# Swapping residues in an antibody Fv against a SnoaL-like protein

The target is a SnoaL-like protein from Chloroflexota: MHSSHDLIERFWQTMSERRFEDLAVFLHDDFTCEWPQTRERIRGKENYIAVNANYPGEWTITIHRILASENEAVTLCTMAFQGQQETAISFFELRDSLIVKEVDYWPEPYTAPDWRAQWVEIMK

The starting Fv, with each chain numbered sequentially: VH: QVQLVQSGAEVKKPGSSVKVSCKASGGDSDELKFSWVRQAPGQGLEWMGGIYPFLDKGNYAQKFQGRVTITADESSAYMELSSLRSEDTAVYYCATKEYKTSASGKEYWGQGTLVTVSS VL: DIQMTQSPSTLSASVGDRVTITCRASQNVVNFLAWYQQKPGKAPNLLIYKASNLQTGVPSRFSGSGSGTEFTLTISSLQPDDLATYYCQQRLGLKTFGQGTKVEVK

Folding the sequences together gives this model.
Amino acid sequence: MHSSHDLIERFWQTMSERRFEDLAVFLHDDFTCEWPQTRERIRGKENYIAVNANYPGEWTITIHRILASENEAVTLCTMAFQGQQETAISFFELRDSLIVKEVDYWPEPYTAPDWRAQWVEIMK
Amino acid sequence: QVQLVQSGAEVKKPGSSVKVSCKASGGDSDELKFSWVRQAPGQGLEWMGGIYPFLDKGNYAQKFQGRVTITADESSAYMELSSLRSEDTAVYYCATKEYKTSASGKEYWGQGTLVTVSS
Amino acid sequence: DIQMTQSPSTLSASVGDRVTITCRASQNVVNFLAWYQQKPGKAPNLLIYKASNLQTGVPSRFSGSGSGTEFTLTISSLQPDDLATYYCQQRLGLKTFGQGTKVEVK
């Protein structure tokens, strides 16, 4: 049996390869996905697959970090398409070695404010 | 290329169990997804379930939930059907798709295994 | 489970005819729909995946169309080698086959 880390890595790899119907093998029958920023909830693996299969653009996904325990994981990913990038932070709950819940956040970049400029440096 | 070879034909009595094996060659078992499909004489195809060996967890059509167990090891997949009835007489096929970046939909099928359930 | 219904159950046509087989899903399956051909005594052979993509080695007279709940397999000019039973299969959820369409040559 592979670790939670390895499972989540394969899940994102499958998503990045746009093999959306193959995502089902990773998902628990009770699966839900929540998007707090828009207050949306996707119930069930079929709806989840359909949403992702119809997502605009052919985004590729780069996994930057996976932090995993036996029953939970958090990932930091970048989604890229035609020079645009989106950051995704995703929280996962596992049950019976399958993903039973996902919660996604898409933080937006913003310009560094001037009031703290003397104490920071701008990263490249 | 993946090649699938299934175990030989079986004759079983009602109430017993059968386990059909499917050996893959030419692929990595962690990179294959297996499905089991059956076909009763003169009838259509019926998807029974599948397994992704990486996850070591079978999934099953509702009709077979509770009677079928699908497992895998290094290079083989197995389908066990219990509490056999005469209507379970069928040819049982295994099929596999490589779990990798290929988008061609390439599938490989075993030769089929006839299971006959009769008194 | 998502139910798949094919029509017709049996189809009789002459060589050269255009043949159309339809498949309806009980709920939206996007484009996760495959078509298979099966000849007697043989394993099924994948023809079309994702509703309209022709599998490598399949003759160009075969085509697929549709999305959502209604899908069509078309053979533009029936050949003797096309005498077979055809199945649709949805792949969005737990896979399910249609009941099949037997194609006979007159």
């Amino acid at each position: 049996m592979h670790s939670s880390h390895d499972l989540i890595e394969r899940f994102w790899q499958t998503m990045s390869e746009r093999r959306f119907e193959d995502l089902a093998v990773f998902l628990h029958d009770d699966f839900t996905c929540e998007w707090p920023q828009t207050r949306e909830r996707i119930r069930g693996k079929e709806n989840y697959i359909a949403v992702n299969a119809n997502y605009p653009g052919e985004w590729t996904i780069t996994i930057h970090r996976i932090l995993a325990s036996e029953n939970e994981a958090v990932t930091l990913c970048t989604m890229a398409f035609q020079g645009q990038q989106e950051t995704a932070i995703s929280f996962f709950e596992l049950r019976d070695s399958l993903i039973v819940k996902e919660v996604d956040y898409w933080p937006e970049p913003y310009t560094a404010p001037d009031w703290r400029a003397q104490w920071v440096e701008i990263m490249k | 290329q993946v090649q699938l070879v299934q175990s030989g034909a079986e004759v079983k009595k009602p109430g017993s169990s059968v386990k059909v094996s499917c050996k893959a060659s030419g692929g990595d078992s962690d990179e294959l997804k297996f499905s089991w499909v059956r076909q009763a004489p003169g009838q259509g195809l019926e998807w029974m379930g599948g397994i992704y060996p990486f996850l070591d967890k079978g999934n099953y059509a509702q009709k077979f939930q509770g009677r079928v167990t699908i497992t895998a090891d290094e290079s083989s997949a197995y389908m066990e059907l219990s509490s056999l009835r005469s209507e379970d007489t069928a040819v049982y096929y295994c099929a596999t798709k490589e779990y990798k970046t290929s988008a061609s939909g390439k599938e490989y099928w075993g030769q089929g295994t006839l299971v006959t359930v009769s008194s | 489970d998502i139910q798949m219904t094919q029509s017709p159950s049996t189809l009789s046509a002459s060589v050269g005819d255009r043949v159309t087989i339809t498949c309806r899903a009980s709920q939206n399956v996007v484009n996760f729909l495959a078509w298979y051909q099966q000849k007697p005594g043989k394993a099924p052979n994948l023809l079309i995946y994702k509703a309209s993509n022709l599998q490598t080695g399949v003759p160009s007279r075969f085509s697929g169309s549709g999305s959502g709940t209604e899908f069509t397999l078309t053979i533009s000019s029936l050949q003797p080698d096309d005498l077979a039973t055809y199945y649709c299969q949805q792949r969005l959820g737990l896979k399910t086959f249609g009941q099949g369409t037997k194609v006979e040559v007159k």

Every structure and outcome here is a computer prediction, and none has been tested in the laboratory.

## Heavy Tyr52 to Gly, Phe54 to Arg, Lys97 to Ser and Tyr99 to Asp

In the starting design, heavy Tyr52 hydrogen-bonds to target Arg10 and rests on Val25 and Phe26, while heavy Phe54 lies against target His2, Asp6, Leu7 and Arg10. Heavy Lys97 forms a salt bridge with target Asp22, and heavy Tyr99 meets target Arg10, Thr14 and Arg19.

The variant comes out far behind in the prediction, with no reliable pose, so the starting design remains the current lead. Losing three aromatic rings and a charge pair probably dismantles too much of the interface, though no single swap can be blamed.

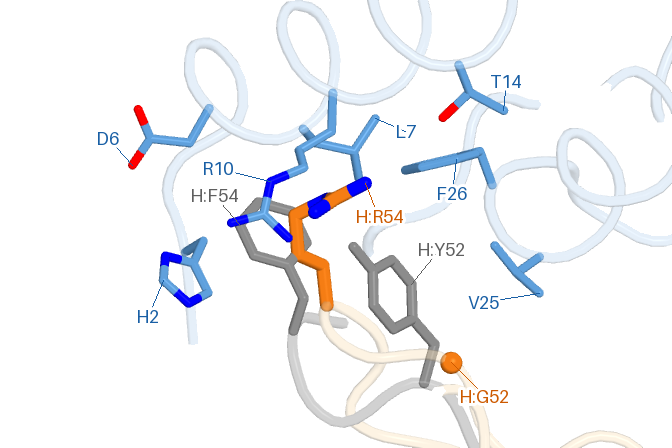
Heavy Tyr52 to Gly and Phe54 to Arg are laid onto the earlier pose, with old side chains gray, new ones orange and target residues, including Arg10, Val25 and Phe26, blue. Throughout, dashed lines are the polar contacts of just the one model drawn; the description keeps to bonds found in a majority of the models.

## Heavy Tyr52 to Arg and Leu55 to Met

Both original residues cover target Val25 and Phe26, and heavy Leu55 also reaches target Leu7.

This pair underperforms badly in silico, and its placement is uncertain. Methionine is still hydrophobic, so the charged arginine beside a greasy patch is the likelier problem, but the swaps are not tested apart.

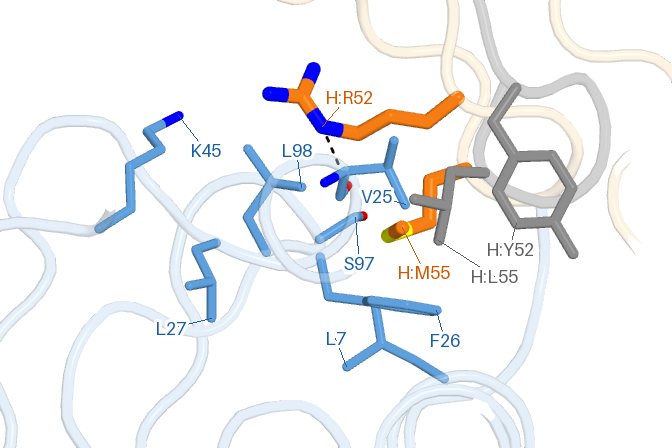
Heavy Tyr52 to Arg and Leu55 to Met appear near target Leu7, Val25 and Phe26.

## Heavy Phe54 to Ala; light Leu94 to Val

Heavy Phe54 spreads its ring over target His2, Asp6, Leu7 and Arg10, whereas light Leu94 only grazes target Glu46.

The prediction puts the variant far behind, without a dependable pose. Alanine's methyl group cannot cover the area of a ring, which plausibly matters more than trimming a peripheral leucine.

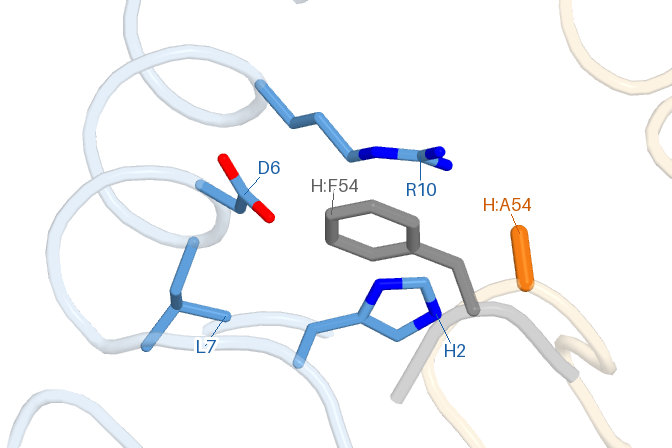
Heavy Phe54 to Ala is shown with target His2, Asp6, Leu7 and Arg10.

## Heavy Tyr99 to Phe

Heavy Tyr99, in CDR-H3, leans on target Arg10 and Arg19 and hydrogen-bonds to Thr14. The swap removes only its hydroxyl.

The variant outperforms the starting design in silico and becomes the current lead. Heavy Phe99 gives up the bond to target Thr14, keeps Arg10, gains Asp22, Val25 and Phe26, and makes a backbone hydrogen bond with Arg19. Without a polar tip to satisfy, the ring seems free to settle onto the hydrophobic patch. Nearby, heavy Phe54 loses touch with target Leu7.

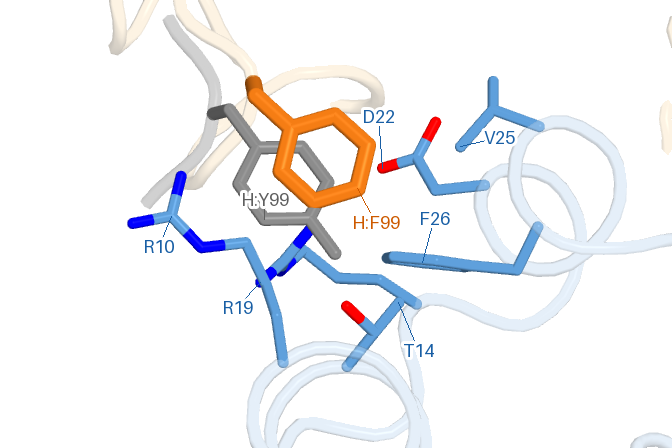
Heavy Tyr99 to Phe sits among target Arg10, Thr14, Arg19, Asp22, Val25 and Phe26.

## Heavy Leu55 to Gly and Lys57 to Ser; light Phe32 to Leu and Gly93 to Asp

Heavy Leu55 covers target Leu7, Val25 and Phe26, and heavy Lys57 lies along target Asp96 and Leu98. Light Phe32 contacts target Phe20, Glu21, Ile49 and Ala53, while light Gly93 brushes target Glu46.

Together the swaps underperform by a wide margin in silico, yielding no convincing complex. Glycine may leave a hole over the hydrophobic patch, and aspartate may repel target Glu46.

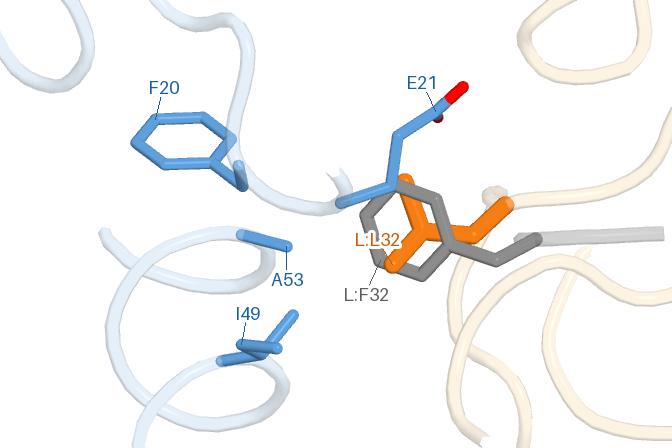
Light Phe32 to Leu is drawn beside target Phe20, Glu21, Ile49 and Ala53.

## Heavy Lys57 to Arg; light Phe32 to Leu, Leu92 to Phe and Gly93 to Ser

Heavy Lys57, light Phe32 and light Gly93 start with the contacts just described. Light Leu92 rests against target Glu46 and Ile49.

The variant comes out about level in the prediction and is not kept. Light Ser93 hydrogen-bonds to target Glu46, and light Phe92 adds target Ala50. However, light Leu32 loses target Ile49 and Ala53, and heavy Arg57 loses target Asp96. Gains and losses may cancel.

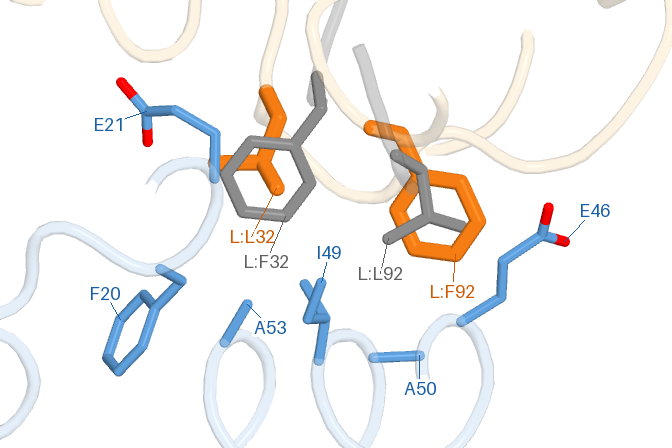
Light Phe32 to Leu and Leu92 to Phe appear with target Phe20, Glu21, Glu46 and Ile49.

## Heavy Phe54 to Gln; light Gly93 to His

In the current lead, heavy Phe54 contacts target His2, Asp6 and Arg10, and light Gly93 hardly reaches target Glu46.

This variant falls far behind in the prediction and cannot be placed with confidence. Flexible, polar glutamine is probably a poor substitute for a flat ring, although the histidine could also contribute.

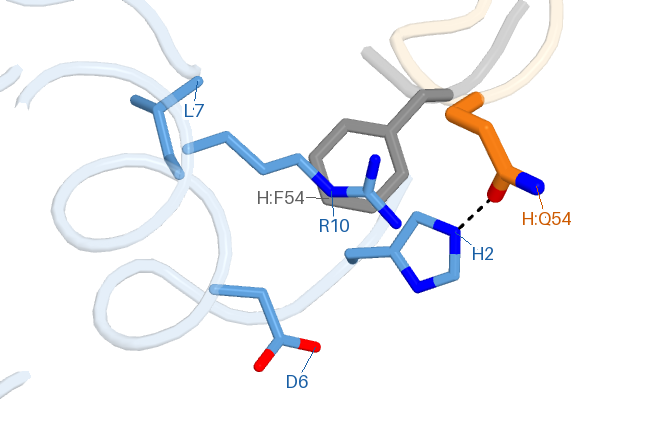
Heavy Phe54 to Gln is shown near target His2, Asp6, Leu7 and Arg10.

## Heavy Lys100 to Glu; light Phe32 to Leu

Heavy Lys100 only skims target Glu17 and Arg19. Light Phe32 sits against target Phe20, Glu21, Ile49 and Ala53.

The pair comes out ahead in the prediction, and both swaps join the current lead. Neither new residue makes more than glancing contact, but heavy Lys97 regains its salt bridge to target Asp22, heavy Lys33 reaches target Val25, and heavy Asp30 gains a backbone hydrogen bond with target Arg10. Glutamate might suit the charge of target Arg19, or the smaller leucine might let the Fv settle differently. The contacts do not decide between these readings.

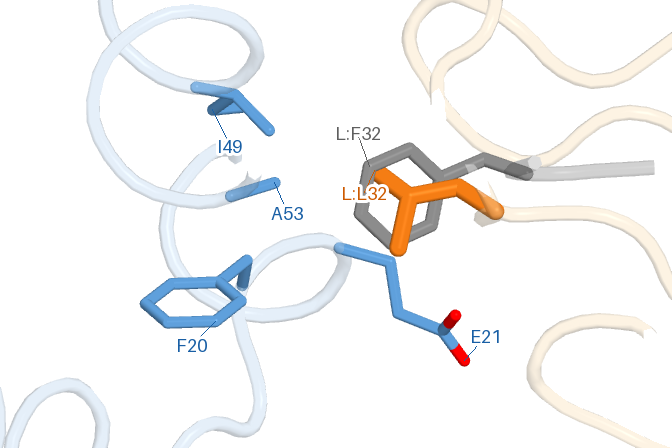
Light Phe32 to Leu appears with target Phe20, Glu21, Ile49 and Ala53.

## Light Leu92 to Phe

Light Leu92 now lies along a target helix, touching Glu46, Ile49 and Ala50.

The swap underperforms in silico and is dropped. Phenylalanine touches the same residues, so the contacts alone offer no explanation. A rigid ring may fit this surface less comfortably than a branched chain.

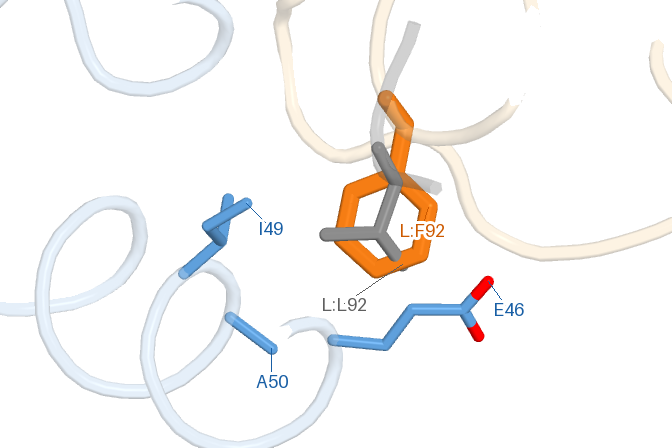
Light Leu92 to Phe is drawn against target Glu46, Ile49 and Ala50.

## Heavy Ser104 to Thr

Heavy Ser104, in CDR-H3, has no lasting contact with the target.

The prediction is essentially unchanged, and the current lead keeps serine. Threonine makes no steady contact either, which probably explains why its extra methyl matters so little.

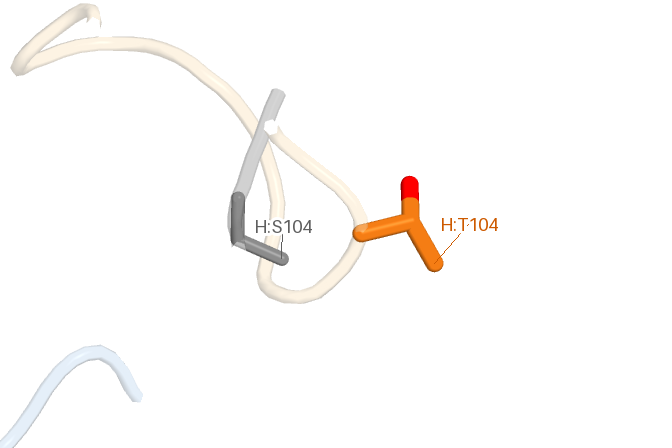
Heavy Ser104 to Thr is shown with the old binder laid onto the new pose and no target residue close enough to draw.

## Heavy Lys57 to Arg; light Leu92 to Phe

Heavy Lys57 hydrogen-bonds to the backbone of target Asp96, and light Leu92 contacts target Glu46, Ile49 and Ala50.

The variant comes out behind the current lead in the prediction. Heavy Arg57 trades that bond for contact with target Leu98, light Phe92 loses target Glu46, and light Val30 slips off target Asn54. Since light Phe92 also does worse alone, the arginine need not be at fault.

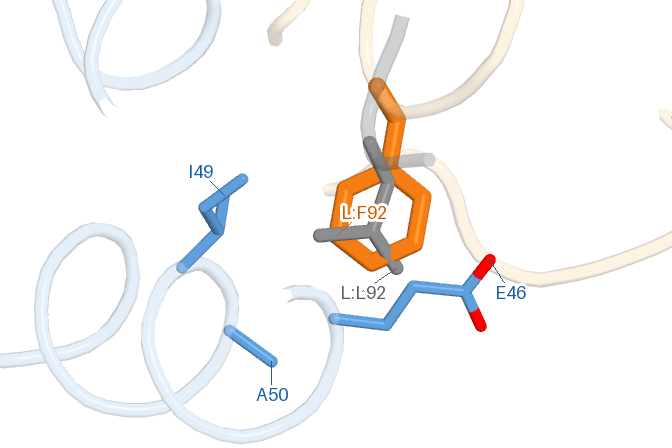
Light Leu92 to Phe appears beside target Glu46, Ile49 and Ala50.

## Heavy Tyr52 to Gln and Phe54 to Asn

Both CDR-H2 rings meet target Arg10. Heavy Tyr52 also covers target Val25 and Phe26, and heavy Phe54 touches target His2 and Asp6.

In silico, the variant underperforms severely and finds no trustworthy pose. Amides can still form hydrogen bonds, so the missing ingredient is probably broad nonpolar surface.

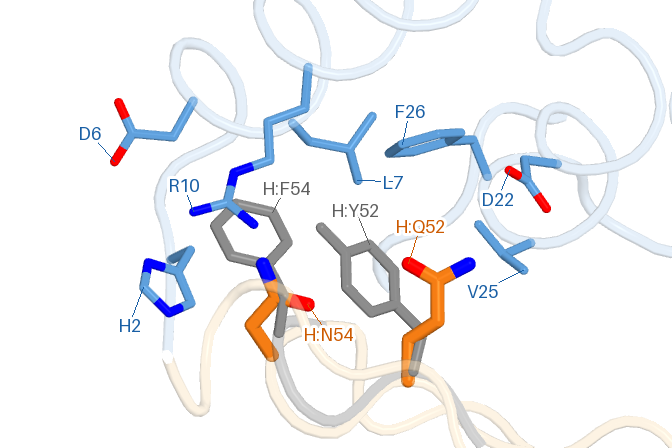
Heavy Tyr52 to Gln and Phe54 to Asn are laid onto the earlier pose near target Arg10, Val25 and Phe26.

## Heavy Ser102 to Ala; light Leu32 to His

Heavy Ser102 grazes target Glu17, and light Leu32 makes only faint contact with target Glu21, Ile49 and Ala53.

The pair lands far behind in the prediction, with its docking unresolved. Such marginal contacts do not explain so large a drop. Because light position 32 accepts both phenylalanine and leucine, histidine's polarity is one possible cause.

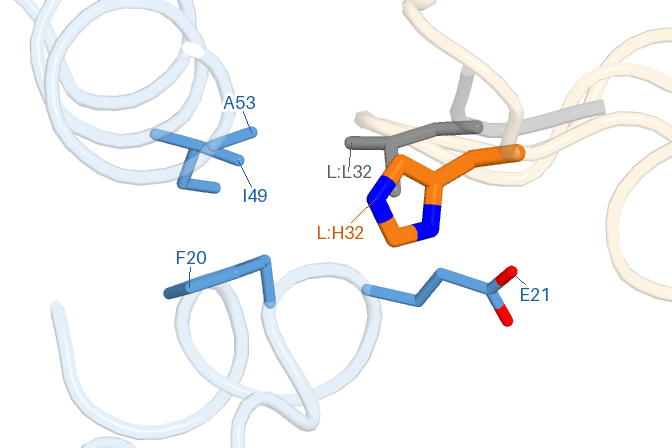
Light Leu32 to His is shown with target Phe20, Glu21, Ile49 and Ala53.

## Heavy Phe54 to Tyr and Phe99 to Asn; light Val30 to Asp and Leu94 to Arg

Heavy Phe54 contacts target His2, Asp6 and Arg10, and heavy Phe99 covers target Asp22, Val25 and Phe26. Light Val30 rests on target Ala50, Ala53 and Asn54, while light Leu94 brushes target Glu46.

The combination greatly underperforms in silico, and no clear pose emerges. Every swap adds polarity or charge, probably spoiling hydrophobic packing. Whether heavy Tyr54 would be tolerated alone stays unknown.

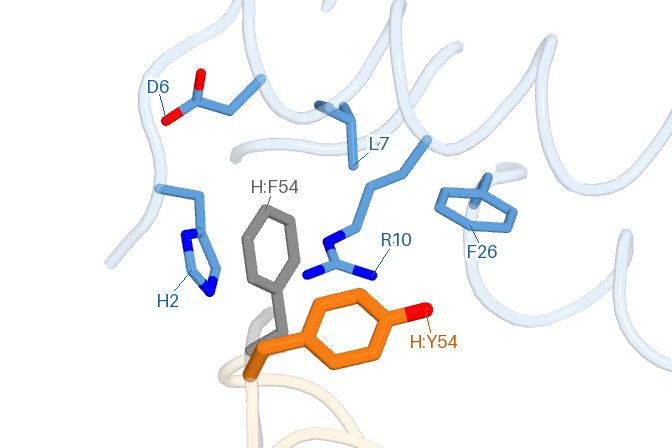
Heavy Phe54 to Tyr appears near target His2, Asp6, Leu7, Arg10 and Phe26.

## Heavy Lys57 to Arg and Lys97 to Arg; light Asn31 to Tyr and Gly93 to Asn

Heavy Lys57 bonds to the backbone of target Asp96, and heavy Lys97 forms salt bridges with target Glu21 and Asp22. Light Asn31 has no stable partner, and light Gly93 just skims target Glu46.

This variant comes out ahead in the prediction and becomes the current lead. Both arginines preserve the lysines' polar bonds, and heavy Arg57 adds target Leu98. Light Tyr31 reaches target Ala53, while light Asn93 touches target Ala24 and hydrogen-bonds to Glu46. Light Ile2 and Gln27 also engage that glutamate, although heavy Asp30 loses its bonds to target His2 and Arg10. Broader light-chain contact may explain the gain, but no swap earns individual credit.

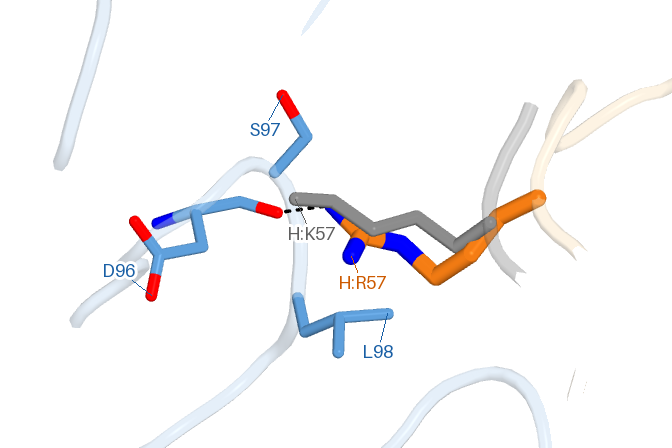
Heavy Lys57 to Arg is drawn with target Asp96, Ser97 and Leu98.

## Light Leu92 to Phe and Asn93 to Ser

Light Leu92 lies on target Glu46 and Ile49. Light Asn93 touches target Ala24 and hydrogen-bonds to Glu46.

The pair underperforms the current lead in silico. Serine keeps the hydrogen bond but loses target Ala24, and phenylalanine adds target Ala50. Farther away, heavy Arg97 loses its salt bridge to target Glu21, and heavy Phe99 loses target Arg10 and Arg19, suggesting that the whole Fv shifts.

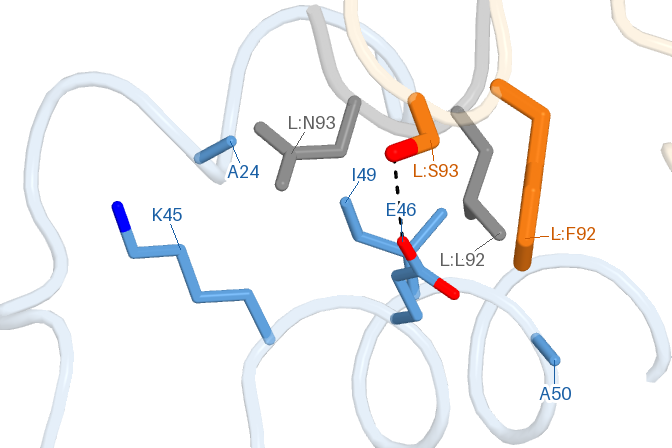
Light Leu92 to Phe and Asn93 to Ser appear with target Ala24, Glu46, Ile49 and Ala50.

## Light Leu92 to Phe, alongside Asn93

Only light Leu92, which contacts target Glu46 and Ile49, changes here.

The variant comes out far behind in the prediction and is not kept. The ring adds target Ala50, but light Ile2, Val30 and Asn93 lose target Glu46, Asn54 and Ala24, respectively. Its bulk may displace the surrounding light chain. The milder drop with light Ser93 suggests that a smaller neighbor partly accommodates it.

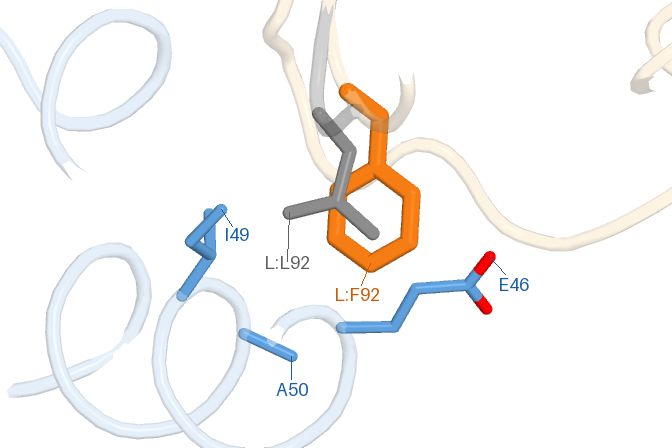
Light Leu92 to Phe is shown next to target Glu46, Ile49 and Ala50.

## The resulting design

The best design carries heavy Lys57 to Arg, Lys97 to Arg, Tyr99 to Phe and Lys100 to Glu, with light Asn31 to Tyr, Phe32 to Leu and Gly93 to Asn. It far outperforms the starting design in silico, and its interface is predicted with confidence.

Its sequence is: VH: QVQLVQSGAEVKKPGSSVKVSCKASGGDSDELKFSWVRQAPGQGLEWMGGIYPFLDRGNYAQKFQGRVTITADESSAYMELSSLRSEDTAVYYCATREFETSASGKEYWGQGTLVTVSS VL: DIQMTQSPSTLSASVGDRVTITCRASQNVVYLLAWYQQKPGKAPNLLIYKASNLQTGVPSRFSGSGSGTEFTLTISSLQPDDLATYYCQQRLNLKTFGQGTKVEVK

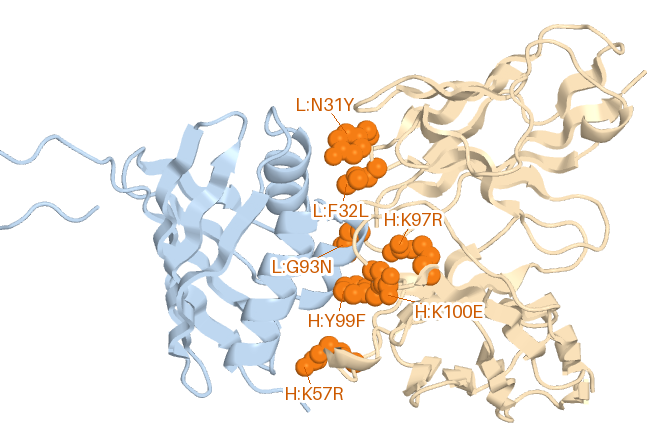
The whole final complex shows the target in pale blue and the binder in pale orange, with side chains that differ from the start as orange spheres.

## What this target wants from a binder

The predictions favor hydrophobic cover over target Leu7, Val25 and Phe26 and alongside Arg10, supplied by rings at heavy 52, 54 and 99 and leucine at heavy 55. At heavy 99, phenylalanine is preferred to tyrosine, the only gain over a current lead traced to a single swap.

Around that core, they favor complementary polar partners. Heavy Lys33, heavy Arg97 and light Arg91 face the acidic target pair Glu21 and Asp22, and heavy Glu31 pairs with target Arg10. Heavy Arg57 hydrogen-bonds to the backbone of target Asp96, as light Gln27 and Asn93 do to target Glu46. Near target Phe20, Ile49, Ala50 and Ala53, the best design uses moderately sized nonpolar residues at light 30, 32 and 92, joined by light Tyr31.

The predictions argue against phenylalanine at light 92, even where it adds a contact. They also disfavor replacing the hydrophobic contact residues with tiny, polar or charged ones, though that evidence comes from variants with several swaps at once.